Side-chain changes in a nanobody directed at a DUF3562 domain-containing protein

The target was a DUF3562 domain-containing protein from Mycobacteriaceae, or possibly one domain of it: MAGVESSERTVIEQLVDRLTSSYPDVSPETVAMIVQHEHAEFDGRPVRDFIPLFVERRARRELATSRS

The starting binder was a 126-residue nanobody: EVQLVESGGGLVQPGGSLRLSCAASGRISVFLATAWYRQAPGKGRELVAGIDDDGDITYADSVKGRFTISRDNAKNTLYLQMNSLRPEDTAVYYCVAFDDEPGYYGGYGGFEDEYWGQGTLVTVSS

Backbone model:
């Protein structure tokens, strides 16, 4: 029963969906790659309650740069 | 660098109130999130309450309705008002700030993107 791990993974998957909708000029595969890259930067962190927020903020910054 | 100093802990009877303060040496408004965590004896650290950079507030279910987190950006201070205290609230309470950049060490466990205070002890006992 890995509810905490499953919950974080679900939130990250939903983030990919939201960002794909928000950045239609970027392929869904590129959005997913960016989110996965940012999420992996937190591997091994013991305190994880805000990780999806951090991933979203960093991914949005990168996606904004990609559109310009 | 950012330093966080908690104060306001102490011994209080069940049903009592305490207000914790966390003074930051840097601009508290630049963080992605600021939060209170607690660690009871023999347990891991758990989130009590947090405020993100949009002002959205989160509480642990166990403290909802009893605790109130707030932030005074002008004073660089994070607060936790704790009402209706219970013995189960006994813990060391930590102030935490999360930066909007990964630390200089690029995801190392150095946690340059996390700043922790030393903690303040809250004991709820008759």
């Amino acid at each position: 029963m890995a509810g905490v791990e499953s919950s974080e993974r679900t939130v990250i998957e939903q983030l990919v969906d939201r960002l794909t909708s928000s950045y239609p000029d970027v392929s869904p595969e590129t959005v997913a790659m960016i989110v996965q890259h940012e999420h992996a930067e937190f591997d091994g962190r013991p305190v994880r309650d805000f990780i999806p927020l951090f991933v979203e903020r960093r991914a949005r910054r990168e996606l904004a740069t990609s559109r310009s | 660098e950012v330093q966080l100093v908690e104060s306001g802990g102490g011994l209080v009877q069940p049903g009592g109130s305490l207000r914790l303060s966390c003074a930051a040496s840097g601009r508290i408004s630049v963080f992605l999130a600021t939060a209170w965590y607690r660690q009871a004896p023999g347990k891991g650290r758990e989130l009590v309450a947090g405020i993100d950079d949009d002002g959205d507030i989160t509480y642990a279910d166990s403290v909802k309705g009893r605790f109130t987190i707030s932030r005074d950006n002008a004073k660089n201070t994070l607060y936790l008002q704790m009402n209706s205290l219970r013995p189960e609230d006994t813990a060391v309470y930590y102030c935490v700030a999360f930066d909007d950049e990964p630390g200089y060490y690029g995801g190392y466990g150095g946690f340059e993107d996390e700043y922790w205070g030393q903690g303040t002890l809250v004991t709820v006992s008759s």

Residues were numbered sequentially along each chain, not by an antibody scheme. All structures and outcomes came from prediction, and none was measured.

The site combined a hydrophobic patch (target Val47, Phe50, Leu53 and Phe54) with charged residues (target Arg45, Asp49, Arg57 and Arg58). In the starting model, the binder covered the patch with CDR1, Phe98 of CDR3 and several framework residues. Its CDR2 aspartates at 53 and 54 paired with target Arg57, while acidic CDR3 residues met target Arg45 and Arg58. Each mutant was made from, and compared with, the best binder so far, termed the parent sequence.

(1) Tryptophan in place of Asp53, in CDR2, was computed to be unfavorable. The aspartate had formed a salt bridge with target Arg57, whereas the mutant could not be placed reliably on the target. Losing the negative charge beside that arginine was a plausible cause.

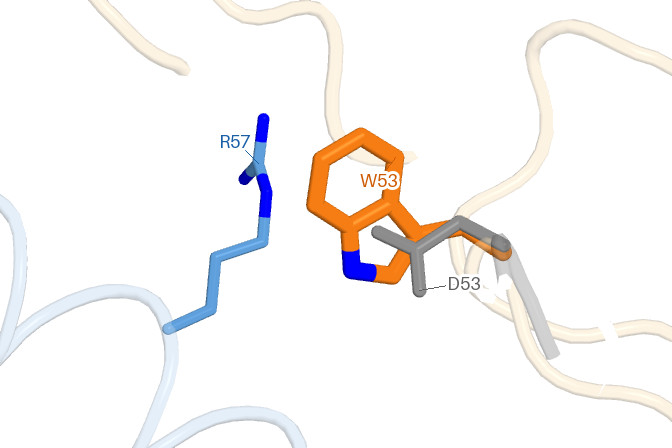
Tryptophan in place of binder Asp53 near target Arg57, with the old side chain gray, the new one orange and the target blue. The close-ups each come from a single predicted structure, whose polar contacts are dashed; the text counts only contacts that most of the models share.

(2) Alanine in place of Asp100, in CDR3, left the prediction about level and was not kept. The aspartate had only grazed target Arg58 and Arg61, and alanine made no lasting contact. Binder Asp52 also lost its contact with target Leu53, at no evident cost.

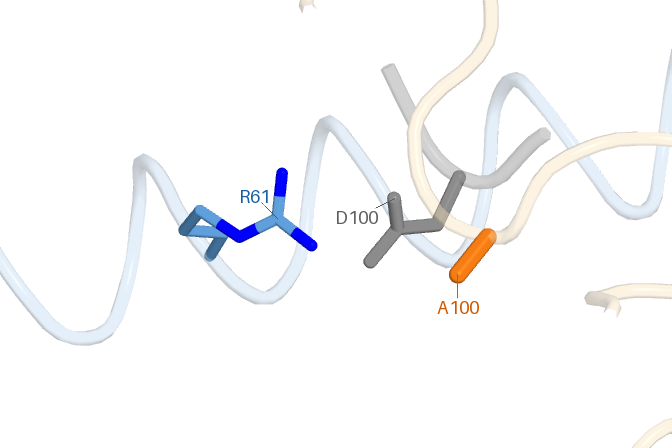
Alanine in place of binder Asp100, with target Arg61.

(3) A mutant with glutamine in place of both Asp53 in CDR2 and Glu101 in CDR3 came out behind in the prediction. No dependable complex emerged. Glu101 had held no stable contact, so suspicion fell on the lost salt bridge to target Arg57, which a neutral amide cannot form, although the two changes were not separated.

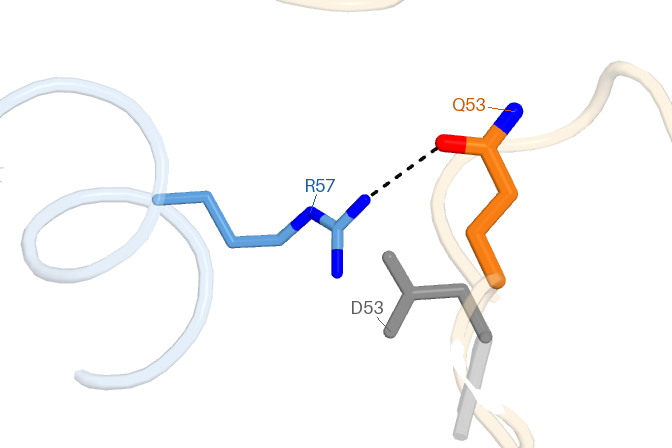
Glutamine in place of binder Asp53, with target Arg57.

(4) Glycine in place of Leu32, in CDR1, was computed to be roughly neutral, and the parent sequence stood. Leucine had rested against target Phe54 and Arg57; glycine only brushed these and target Leu53, and the binder shifted. Binder Ala33 and Asp100 gained contact with target Phe54, and binder Asp99 gained a backbone hydrogen bond to target Arg45. These gains may have offset the losses, which included the salt bridge from binder Asp54 to target Arg57 and the contacts of binder Phe111 and Glu114 with target Arg45.

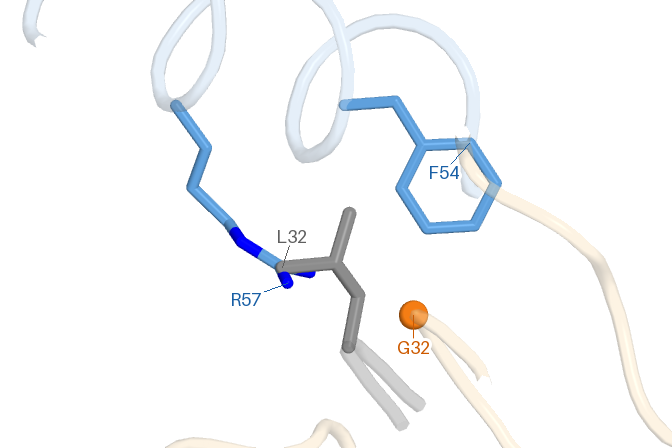
Glycine in place of binder Leu32, with target Phe54 and Arg57.

(5) Isoleucine in place of Gly50, together with glutamate in place of Asp54, was unfavorable in the prediction. These CDR2 residues had respectively skimmed target Phe50 and paired with target Arg57, but the mutant's placement was uncertain. A branched side chain may have crowded the target's ring where glycine had left room, though neither change was tested alone.

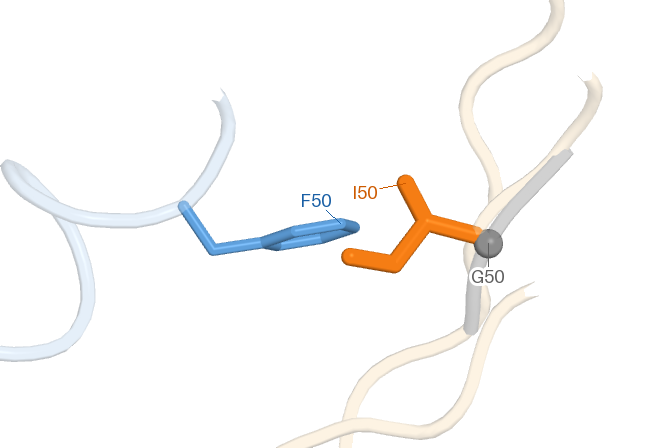
Isoleucine in place of binder Gly50 near target Phe50, with the mutant overlaid on the parent's pose.

(6) With proline in place of Asp53, the binder came out behind in the prediction. It had no well-defined position on the target. Proline removed the charge facing target Arg57 and may also have constrained CDR2. Losses with aromatic, polar and cyclic replacements pointed to the missing carboxylate as the shared cause.

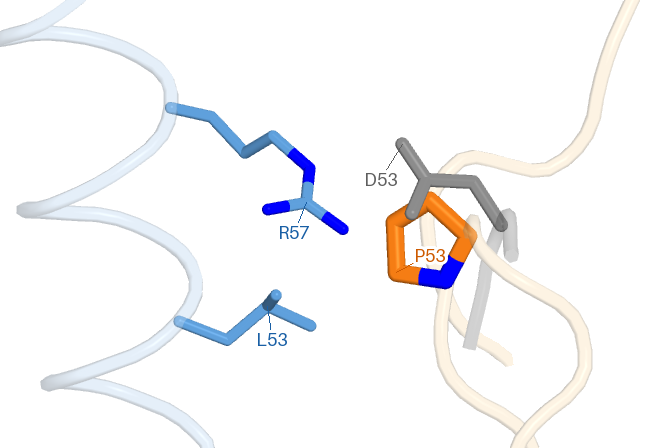
Proline in place of binder Asp53, overlaid on the parent's pose, with target Leu53 and Arg57.

(7) Isoleucine in place of Phe98, in CDR3, was computed to be unfavorable. The phenyl ring had nestled against target Val47, Phe50 and Phe54, and without it no trustworthy complex was obtained. Isoleucine is also hydrophobic, which suggested that the target's aromatic pair called for a broad, flat partner.

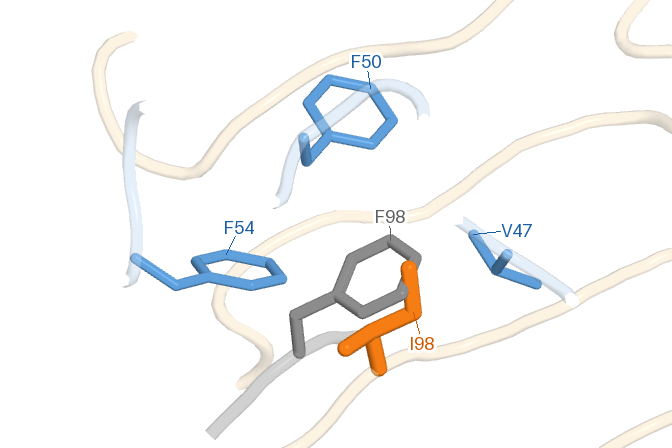
Isoleucine in place of binder Phe98, with target Val47, Phe50 and Phe54.

(8) The mutant carrying threonine in place of Asp52, in CDR2, fell behind in the prediction. Aspartate had lain against target Leu53, while the neutral, branched threonine left the binder's position unresolved. The contacts did not explain this, since mutant 2 had lost the same contact without penalty.

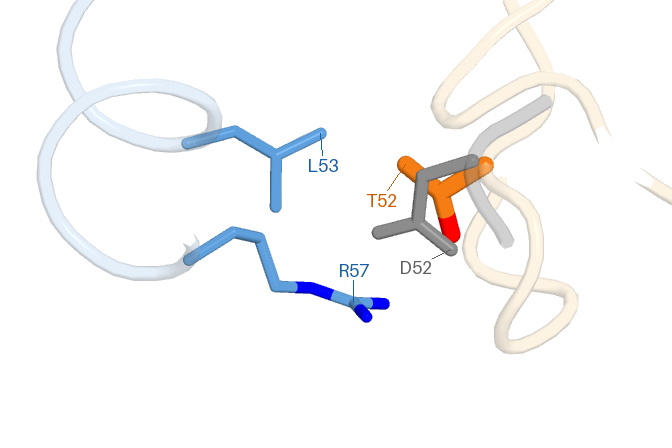
Threonine in place of binder Asp52, with target Leu53 and Arg57.

(9) Serine in place of Leu32 in CDR1 and glycine in place of Tyr108 in CDR3 were jointly computed to be unfavorable. Leucine had touched target Phe54 and Arg57, tyrosine had lacked a consistent partner, and the mutant could not be positioned reliably. Because glycine had been tolerated at 32, lost bulk there seemed an insufficient explanation. A hydroxyl beside the hydrophobic patch or a more flexible CDR3 might have contributed.

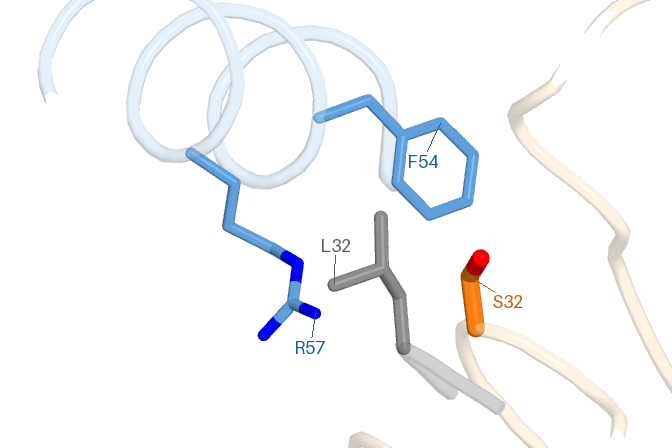
Serine in place of binder Leu32, with target Phe54 and Arg57.

(10) Glutamine in place of Asp54, in CDR2, made little difference to the prediction and was not adopted. The salt bridge to target Arg57 became a simple packing contact, and binder Asp52 parted from target Leu53. Charge therefore appeared more dispensable at binder position 54 than at 53.

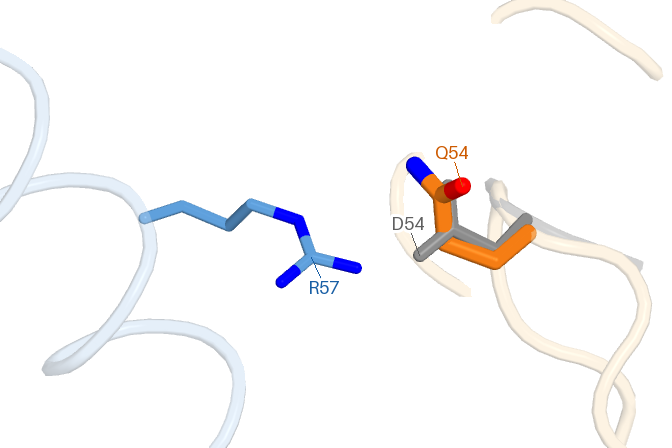
Glutamine in place of binder Asp54, with target Arg57.

(11) Arginine in place of Tyr108 came out about even in the prediction, leaving the parent sequence unchanged. Neither side chain at this CDR3 position engaged the target consistently, which probably explained why an added positive charge was tolerated despite the arginine-rich site.

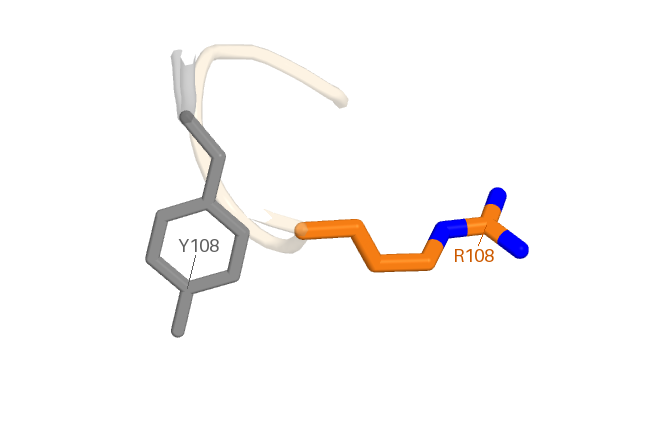
Arginine in place of binder Tyr108, with the parent overlaid on the mutant's pose and no target residue near enough to draw.

(12) Leucine in place of Glu112, in CDR3, was computed to be favorable, and this mutant became the parent sequence. Glutamate had made no stable contact. Leucine settled against target Phe42, Arg45 and Phe54 and formed a backbone hydrogen bond with that arginine, which binder Phe111 no longer touched. A nonpolar side chain presumably suited the two rings better than a carboxylate, extending the hydrophobic interface.

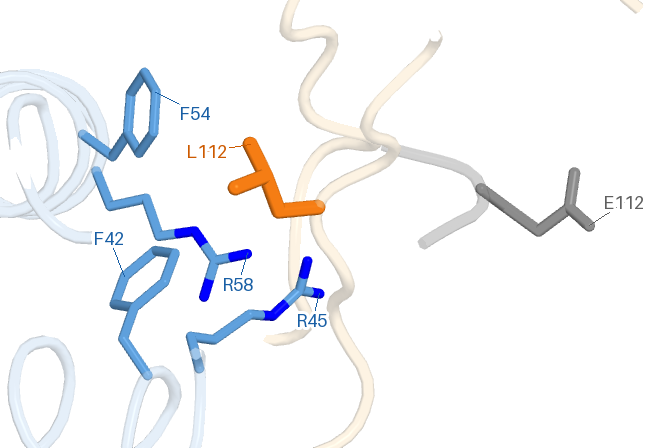
Leucine in place of binder Glu112, with target Phe42, Arg45, Phe54 and Arg58 and the parent overlaid on the mutant's pose.

(13) Methionine in place of Phe98, combined with arginine in place of Tyr108, came out far behind in the prediction. The parent's Phe98 had contacted target Phe50 and Phe54, but this double CDR3 mutant found no convincing placement. Since the arginine alone had been neutral in the earlier parent, the likelier cause was the exchange of a rigid ring for a flexible chain.

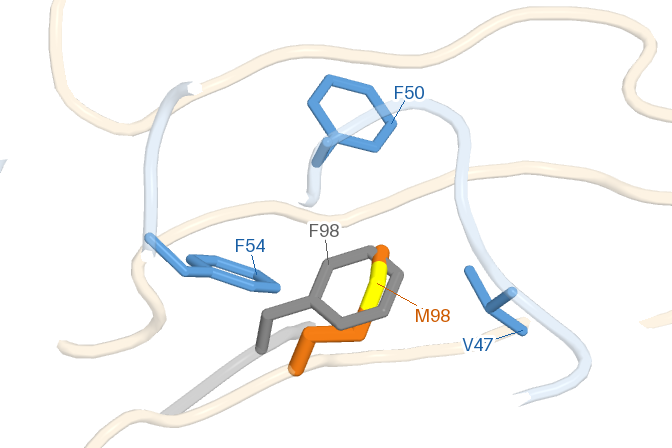
Methionine in place of binder Phe98, with target Val47, Phe50 and Phe54.

(14) A mutant with isoleucine in place of Leu32 in CDR1 and tyrosine in place of Pro102 in CDR3 came out ahead in the prediction, and both changes were carried forward. Leucine had contacted only target Phe54 in the current parent, whereas isoleucine also reached target Leu53 and Arg57. Proline had scarcely met target Arg61; tyrosine lay against target Glu38, Arg58 and Glu62 and hydrogen-bonded to both glutamates. A closer hydrophobic fit, the new polar contacts or both could have accounted for the gain.

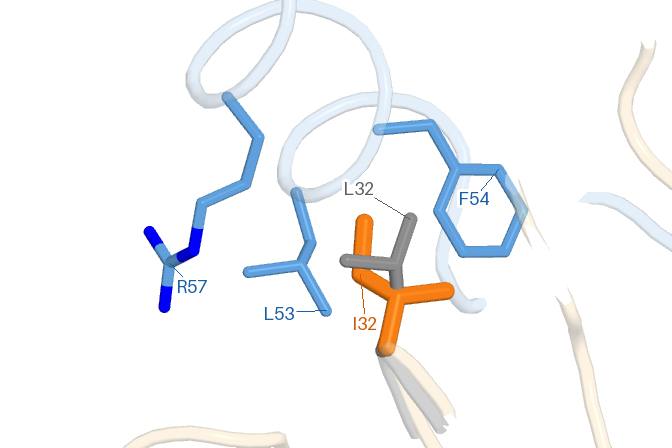
Isoleucine in place of binder Leu32, with target Leu53, Phe54 and Arg57.

(15) Tyrosine in place of Gly110, in CDR3, was favorable in the prediction and entered the parent sequence. Glycine had made only glancing contact with target Arg58, while tyrosine leaned on target Arg58 and Arg61. Aromatic rings pack well against arginine, and this apparently outweighed the losses at binder Tyr102, which gave up its hydrogen bonds to target Glu38 and Glu62 and its contact with target Arg58.

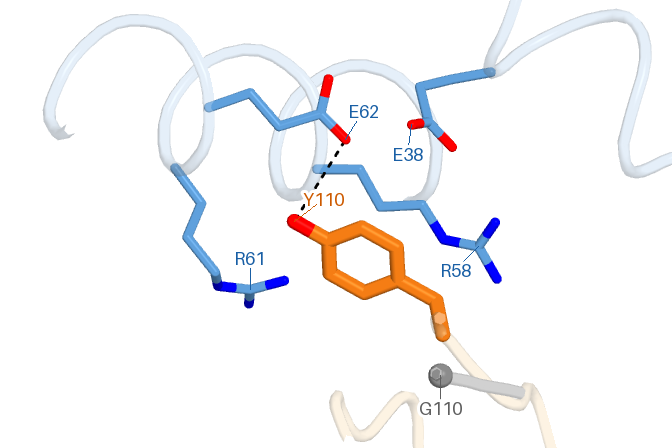
Tyrosine in place of binder Gly110, with target Glu38, Arg58, Arg61 and Glu62.

(16) Glutamate in place of Asp54 and threonine in place of Ile57, both in CDR2, were computed to be about neutral and were not retained. Glutamate preserved the salt bridge to target Arg57 and also lay along that residue. Binder position 57 had no regular partner before or after, although binder Thr58 gained contact with target Phe50. This tolerance of glutamate suggested that isoleucine at 50 had been the liability in mutant 5.

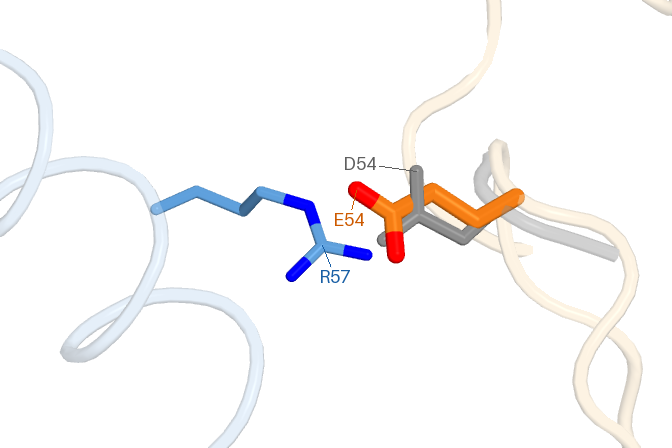
Glutamate in place of binder Asp54, with target Arg57.

(17) Leucine in place of Phe98, in CDR3, was computed to be strongly unfavorable. The ring's contacts with target Phe50 and Phe54 gave way to a complex that could not be modelled with confidence. As with isoleucine and methionine, hydrophobicity without the ring seemed insufficient.

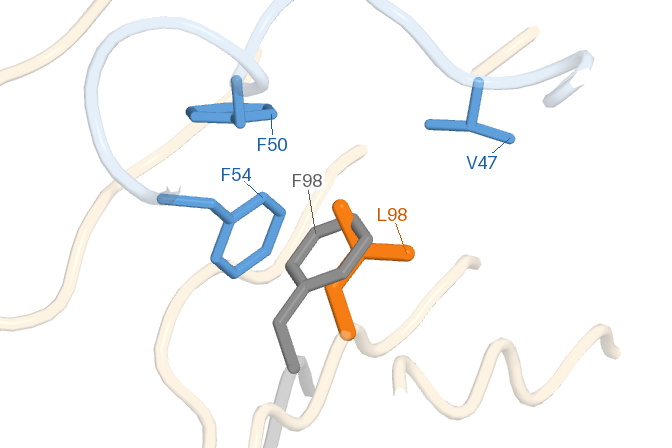
Leucine in place of binder Phe98, with target Val47, Phe50 and Phe54.

The best design overall was mutant 15, carrying Ile32, Tyr102, Tyr110 and Leu112. It came out far ahead of the starting binder in the prediction, and its interface was modelled with moderate confidence.

Its sequence was: EVQLVESGGGLVQPGGSLRLSCAASGRISVFIATAWYRQAPGKGRELVAGIDDDGDITYADSVKGRFTISRDNAKNTLYLQMNSLRPEDTAVYYCVAFDDEYGYYGGYGYFLDEYWGQGTLVTVSS

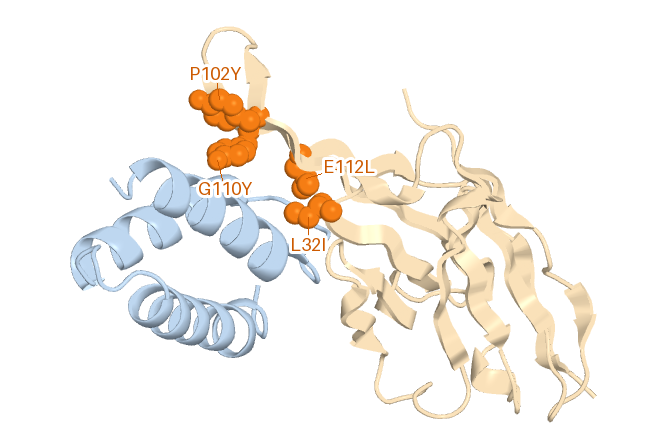
The final complex, with the target pale blue, the binder pale orange and side chains that differ from the start as orange spheres.

Taken together, the predictions favored a binder that covered the target's hydrophobic patch and supplied partners for its arginines. At the center, they favored phenylalanine at binder position 98, against target Phe50 and Phe54. Leucine at 112 extended the cover to target Phe42, and tyrosine at 110 engaged target Arg58 and Arg61. Binder Ile32 and Tyr102 were supported only as a pair, and the tyrosine was not among the final design's main contacts. Around target Arg57, the predictions favored aspartate at binder positions 52 and 53, both salt-bridged to it in the final model, while 54 accepted glutamate or glutamine. Binder Ala33, Ala35, Tyr37, Leu47, Glu114 and Trp116 also lined the interface but were never varied. The changes to avoid for predicted binding were nonaromatic residues at 98, loss of the aspartate at 52 or 53 and, less certainly, added bulk at binder Gly50.